# A helical minibinder against a DUF3562 protein

The starting design is an 84-residue minibinder that lays its first and third helices against a DUF3562 domain-containing protein from Burkholderiaceae.

Target sequence: MWHQGHDERIARLAEELGLPVETVKDAYLDALRDLGAGARIQNYLHVFVVKRVIALLRDKNRPTG

Starting design: SSLLGELVREGLRALEEEAREEFDPEEEENRELFRMIDRVRRDVDRFLRRVRRGGAASEEDIQEYLDIADGMEKALEELARLLQ

Predicted complex (target, then binder):
Amino acid sequence: MWHQGHDERIARLAEELGLPVETVKDAYLDALRDLGAGARIQNYLHVFVVKRVIALLRDKNRPTG
Amino acid sequence: SSLLGELVREGLRALEEEAREEFDPEEEENRELFRMIDRVRRDVDRFLRRVRRGGAASEEDIQEYLDIADGMEKALEELARLLQ
Repeated sequence: MWHQGHDERIARLAEELGLPVETVKDAYLDALRDLGAGARIQNYLHVFVVKRVIALLRDKNRPTG
Repeated sequence: SSLLGELVREGLRALEEEAREEFDPEEEENRELFRMIDRVRRDVDRFLRRVRRGGAASEEDIQEYLDIADGMEKALEELARLLQ
């Protein structure tokens, strides 16, 4: 499966952030699509993908209670 | 081990390798780039000492990760400017 490395990283990220895996997966795939596999930033891609995932989920899932 | 720690460690290594391959740190025109990289390195080193055990990241850890990623982005922008 071409996503096998991503699936493991998504699960680890969800655990480290304390968030549901499905929620993190959706944000991760969106971030990966937006940032793309650009040749120049490939070595840094996952740093920025995770930065974007955190930003998206903090803004959308911020507790109101 | 922490995923966030692994990511910033690998990113720093890639940044340092690319910058030193392309630019001489002794040239004045490259000074700002290497100053930015040195700052990122110090921040990454401090971050890694705090998060080496893994587990859920604190809010402070998450914010520090974001700040480090921001610093890497700024250094990459400077690197791109120097390549033009």

Helix 1 of the binder runs from target R12 and E16, past H46 and V50, to a target loop bearing R40 and Y44. Helix 3 covers target V47, F48 and I54 and forms salt bridges with target K51 and R58. However plausible they seem, all structures and binding effects described here are computed, not measured.

Each candidate is built on the best design so far, called the template, and compared with it. Substitution positions always refer to the binder.

## Around target E16 and V50

The first candidate changes L to A at position 4 and E to L at position 59. Versus the template, it is predicted to be a far weaker binder. In the template, binder L4 rests on target E16 and binder E59 pairs with target R58. Alanine offers less surface and leucine has no charge, but the candidate cannot be placed reliably, so neither loss can be singled out.

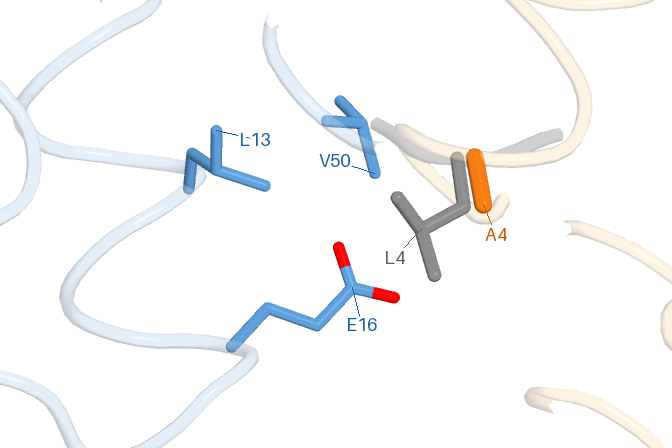
L to A at position 4 near target L13, E16 and V50, with the old side chain gray, the new one orange and target residues blue. Throughout, dashed lines are the polar contacts of just the one model drawn; only those that persist from model to model count as bonds in the text.

With L to N at position 4 and Y to M at position 65, predicted affinity falls sharply. No dependable binding arrangement emerges. Binder Y65 ordinarily lies across target V47, V50 and I54 and hydrogen-bonds to the V47 backbone. Methionine has neither ring nor hydroxyl, while asparagine makes position 4 polar; either could matter.

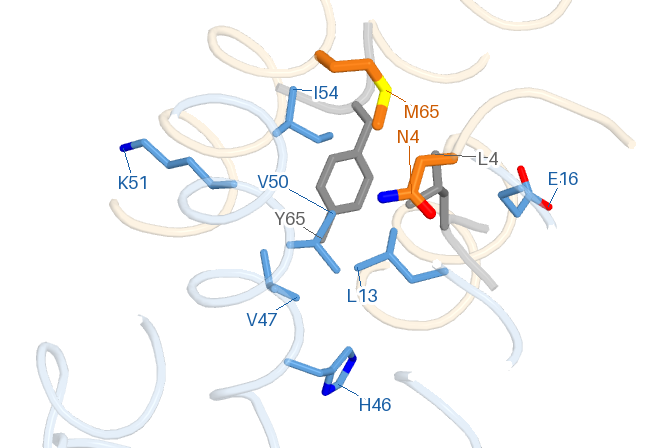
Y to M at position 65 and L to N at position 4, with target L13, E16, H46, V47, V50, K51 and I54.

Swap L to S at position 3 and I to P at position 62, and the binder is expected to end up weaker. Binder L3 covers target R9, R12 and L13, whereas serine only grazes target E16. Proline, a poor fit within helices, still meets target I54 but loses target L17. Nearby polar links to target R12 and E16 also disappear, suggesting that this whole end loosens.

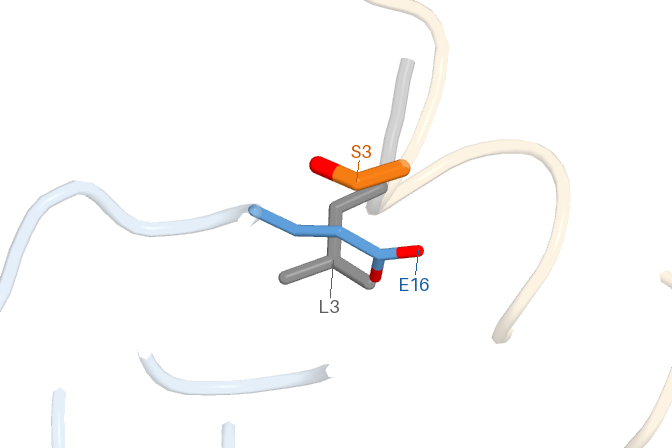
L to S at position 3 beside target E16, with the old binder laid onto the new pose.

Changing L to R at position 7 and E to N at position 73 is predicted to give a much weaker binder than the template. Its placement is unresolved. Arginine puts a charge where binder L7 packs against target H46 and V50, and the short, neutral asparagine cannot reproduce the salt bridge from binder E73 to target K51.

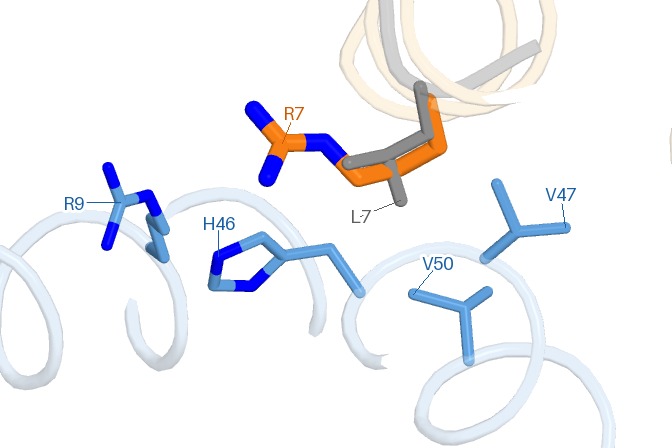
L to R at position 7, with target R9, H46, V47 and V50.

With Y to R at position 65 and D to L at position 70, computed affinity drops steeply. Again there is no trustworthy pose. The target's valines and isoleucine beneath binder Y65 seem unsuited to a charged side chain, and leucine gives up the salt bridge between binder D70 and target K51.

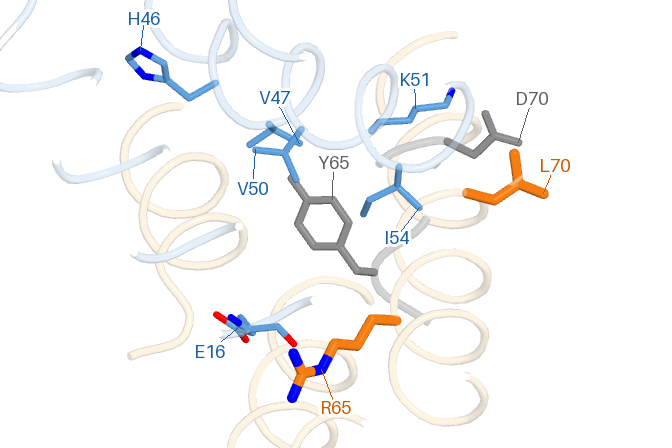
Y to R at position 65 and D to L at position 70, laid onto the earlier design's pose, with target E16, H46, V47, V50, K51 and I54.

## The Y44 loop and the edges of the site

Swap E to D at position 59 and L to N at position 76, and the binder comes out stronger in the prediction. The shorter aspartate gives up the salt bridge and scarcely reaches target R58. Asparagine keeps the leucine's contact with target Y44 but not with target F48. These reduced contacts do not explain the gain. Both substitutions enter the template.

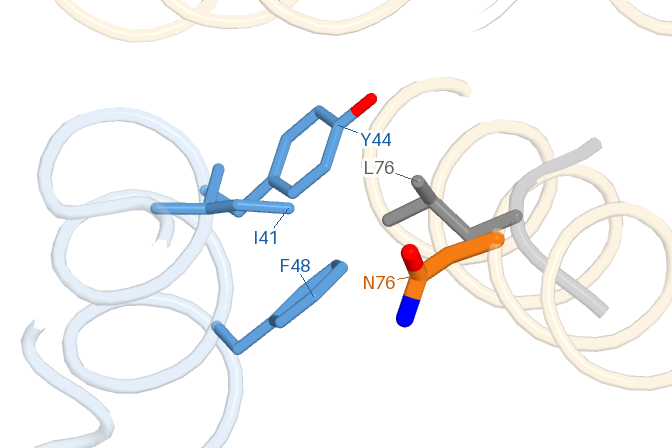
L to N at position 76, with target I41, Y44 and F48.

Against this new template, a candidate with A to I at position 14 and E to D at position 18 is expected to be the weaker binder. Isoleucine meets target Y44 just as alanine does, so its bulk brings no new partner. Aspartate loses the salt bridge from binder E18 to target R40 and only brushes target Y44.

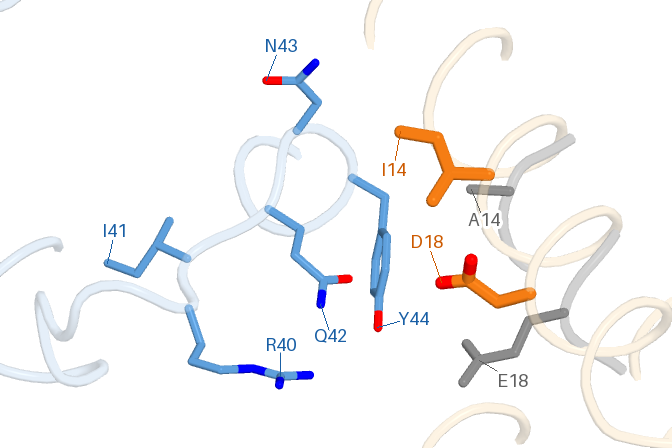
A to I at position 14 and E to D at position 18, with target R40, I41, Q42, N43 and Y44.

With L to I at position 4 and E to L at position 18, modelled affinity falls. Isoleucine retains the backbone hydrogen bond to target E16 but loses the packing there, perhaps because it branches closer to the backbone. Leucine at 18 forfeits the salt bridge to target R40 for a glancing touch on target Y44.

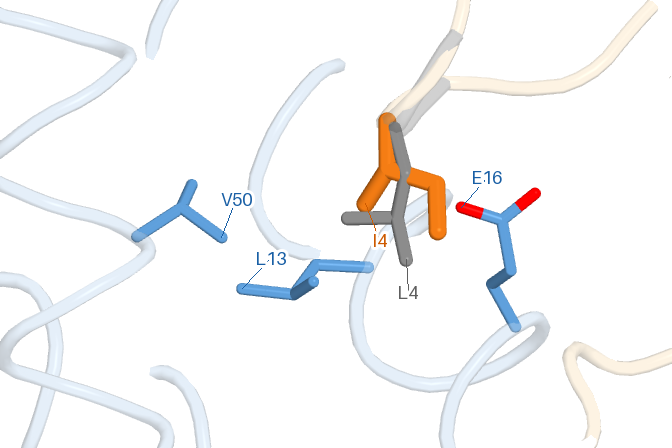
L to I at position 4, with target L13, E16 and V50.

Swap S to D at position 1 and E to K at position 6, and the expected result is a weaker binder. Position 1 keeps its backbone hydrogen bond to target R12. Lysine replaces the salt bridge to that arginine with a like charge and finds no lasting partner, a plausible source of the loss. Binder L7 also leaves target H46.

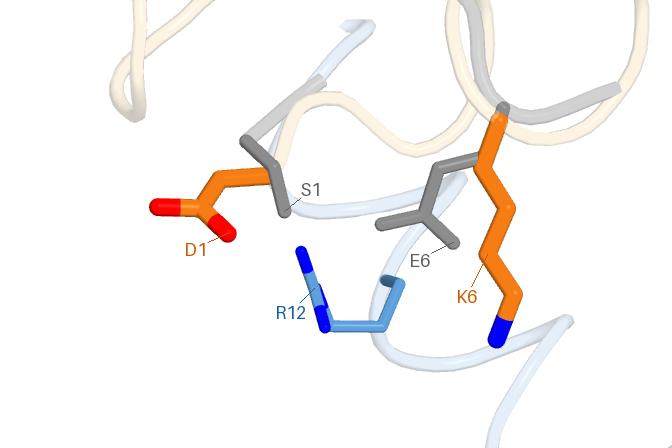
S to D at position 1 and E to K at position 6, beside target R12.

Versus the template, the candidate with L to Y at position 15 and G to M at position 55 is predicted to bind less tightly. Tyrosine rests on target Y44 as leucine does, and methionine loses the glycine's faint contact with target E16. Binder E18 even gains packing on target I41, so the contacts offer no clear explanation. The loop may need glycine's flexibility.

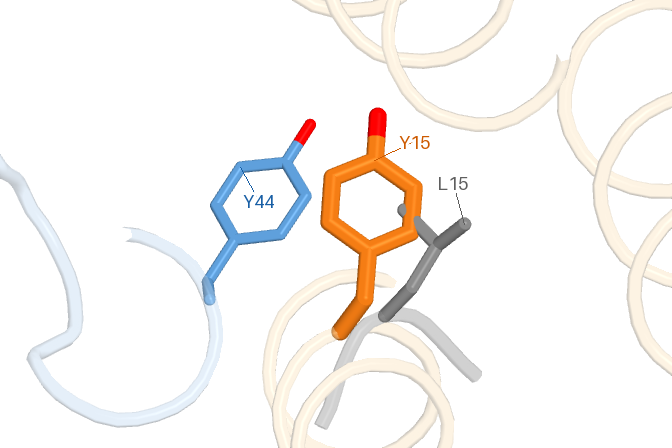
L to Y at position 15, beside target Y44.

## Target F48, K51 and their surroundings

With Y to L at position 65 and E to F at position 73, predicted affinity falls a long way. The candidate has no credible pose. Leucine cannot supply the tyrosine's hydrogen bond to the target V47 backbone, and phenylalanine cannot pair with target K51. Added hydrophobicity is apparently not enough to replace these interactions.

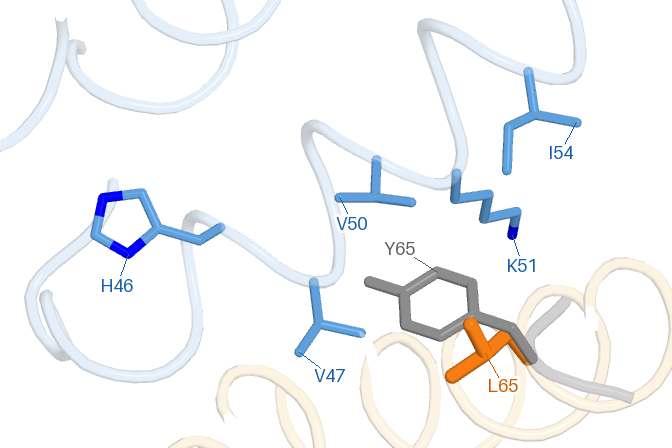
Y to L at position 65, with target H46, V47, V50, K51 and I54.

Swap S to P at position 2 and E to T at position 73, and the binder is modelled as weaker. Proline trades a hydrogen bond to target E16 for packing, and binder S1 loses its bond to target R12. Threonine seems too short for the glutamate's role, hardly reaching target F48 or K51. New packing between binder E18 and target I41 does not make up the difference.

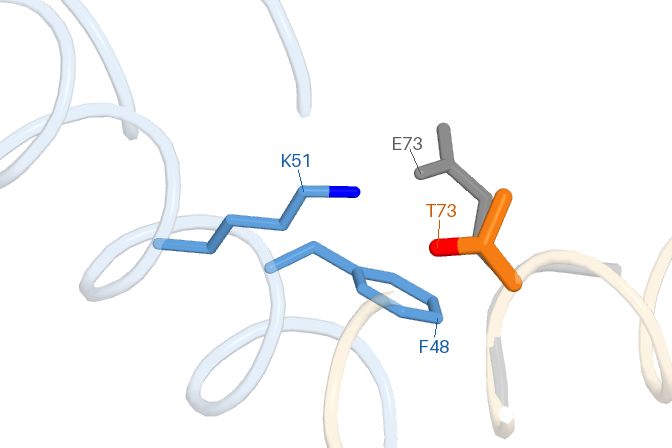
E to T at position 73, with target F48 and K51.

The candidate with E to D at both positions 10 and 18 is predicted to be about as good a binder as the template, which is retained. Position 10 largely withdraws from target N43, and position 18 exchanges its salt bridge with target R40 for a hydrogen bond to target Y44. That bridge thus appears dispensable, which casts suspicion on isoleucine 14 in the earlier pairing with aspartate 18.

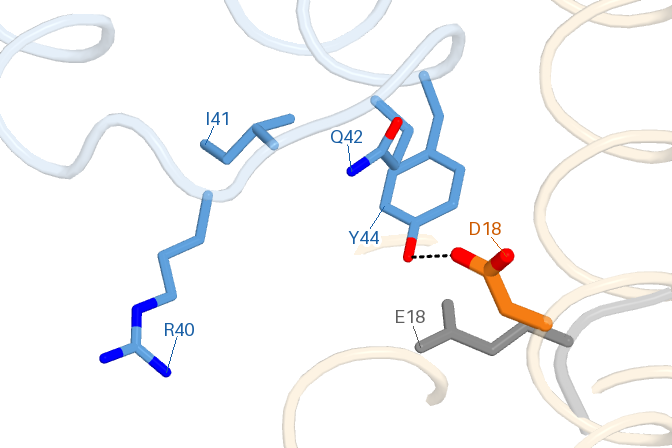
E to D at position 18, with target R40, I41, Q42 and Y44.

## Target L13, I41 and I54

With L to W at position 4 and E to Q at position 73, computed affinity rises. Tryptophan keeps packing and hydrogen bonding with target E16 and extends to target L13 and I54, plausibly filling space that smaller residues leave open. Glutamine, as long as glutamate, stays on target F48 and holds target K51 through a hydrogen bond instead of a salt bridge. Nearby, binder L7 gains a backbone bond to target H46, while binder L3 and A57 lose theirs to target E16. The pair is carried forward, with the credit undivided.

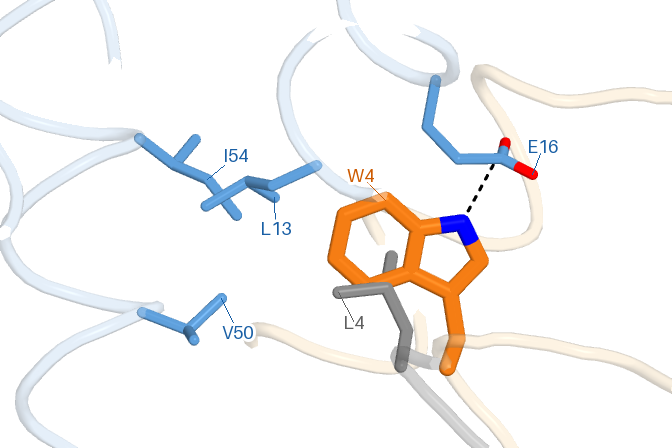
L to W at position 4, with target L13, E16, V50 and I54.

Swap L to M at position 15 and E to F at position 18, and the binder is expected to end up stronger. Methionine preserves the packing on target Y44. Phenylalanine abandons target R40 and Y44 for target I41, which binder L79 and L83 now also contact. A hydrophobic cluster around that isoleucine may be worth more than the salt bridge, although leucine at 18 did not reach it. This candidate becomes the template.

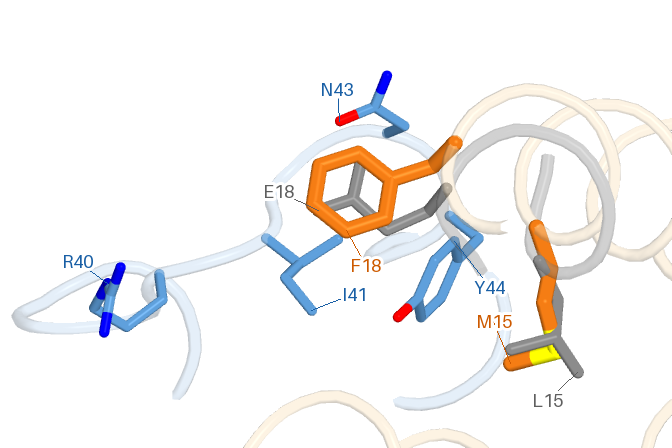
E to F at position 18 and L to M at position 15, with target R40, I41, N43 and Y44.

Versus that template, the candidate with L to D at position 3 and M to F at position 15 is modelled as far weaker. Aspartate loses the leucine's hold on target R12, L13 and E16, perhaps repelled by the glutamate. The binder shifts, taking its W4 away from target L13 and E16. Phenylalanine still meets target Y44, now joined by binder M72.

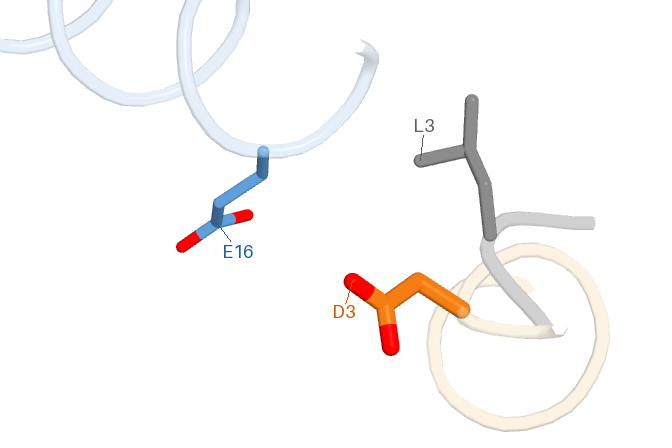
L to D at position 3 beside target E16, with the old binder laid onto the new pose.

With S to D at position 1 and M to F at position 15, predicted affinity declines. Both positions keep their contacts, with target R12 and Y44 respectively. However, binder L79 and L83 leave target I41, and binder Y65 stops packing on target V47. A rigid ring at 15 may disturb its neighbors, consistent with the tyrosine result, though neither ring is tested alone.

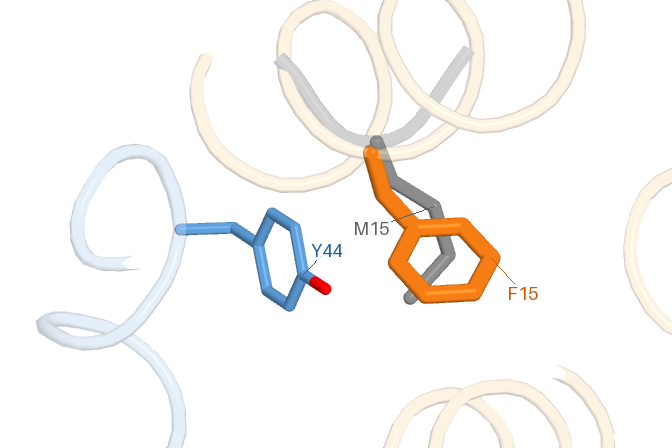
M to F at position 15, beside target Y44.

Swap L to K at position 7 and N to Y at position 76, and the binder is predicted to be much weaker. No reliable pose is found. Like arginine earlier, lysine brings positive charge to a leucine site, here against target R9, H46 and V50. Tyrosine may also crowd the spot where binder N76, in this template, hydrogen-bonds to target Y44 and packs on target Y44 and F48.

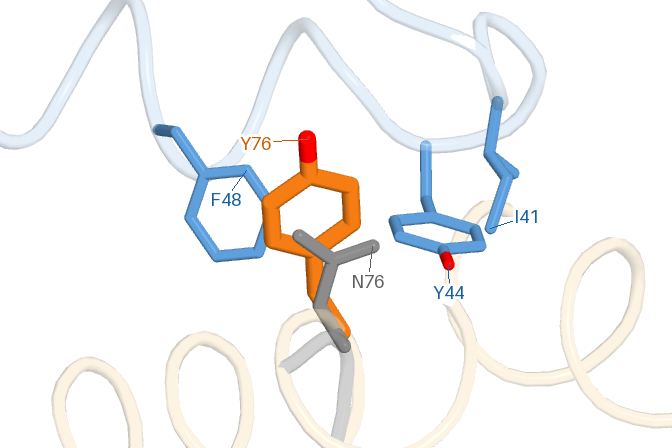
N to Y at position 76, laid onto the earlier design's pose, with target I41, Y44 and F48.

Changing I to H at position 62 and Y to F at position 65 is expected to yield a weaker binder than the template. Histidine loses the packing on target I54 and merely skims target E16, L17 and R58. Phenylalanine covers target V47, V50 and I54, adding K51, but lacks the hydrogen bond to the V47 backbone. Unlike candidates with nonaromatic residues at 65, this one retains a pose, suggesting that the ring itself matters.

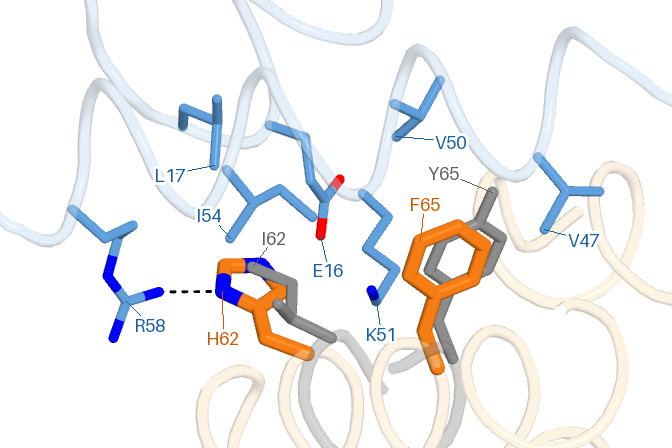
Y to F at position 65 and I to H at position 62, with target E16, L17, V47, V50, K51, I54 and R58.

## The interface as a whole

The best design carries W4, M15, F18, D59, Q73 and N76. It is predicted to bind far better than the starting design, and its interface is modelled with confidence.

Final design: SSLWGELVREGLRAMEEFAREEFDPEEEENRELFRMIDRVRRDVDRFLRRVRRGGAASDEDIQEYLDIADGMQKANEELARLLQ

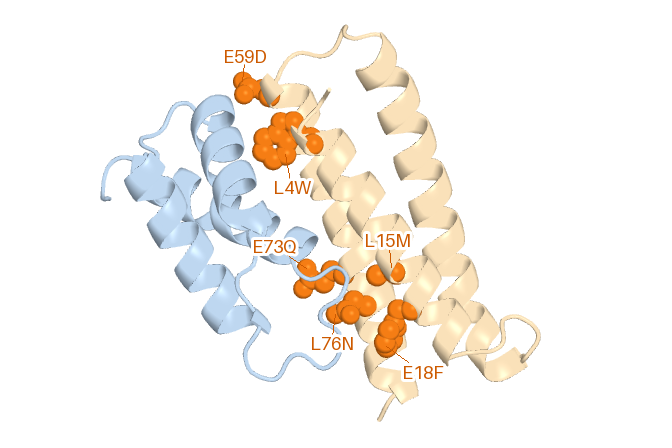
The final complex, with the target pale blue, the binder pale orange and side chains that differ from the start as orange spheres.

Because substitutions come in pairs, preferences at single positions remain inferences. The predictions favor a hydrophobic core over target L13, V47, V50 and I54, formed by binder L3, L7 and I62, a large aromatic residue at 4 and tyrosine at 65. At the target's loop, they favor small A14 and flexible M15 against target Y44, with binder F18, L79 and L83 gathered around target I41.

Along the edges, the favored design places acidic residues at 6 and 70 to meet target R12 and K51, a long polar side chain at 73 to span target F48 and K51, and a compact amide at 76 beside target Y44. Salt bridges to target R40 and R58 appear optional. The predictions argue against charge at binder positions 3, 7 and 65, positive charge at 6, smaller residues at 4, short side chains at 73, and aromatic rings at 15 or 76.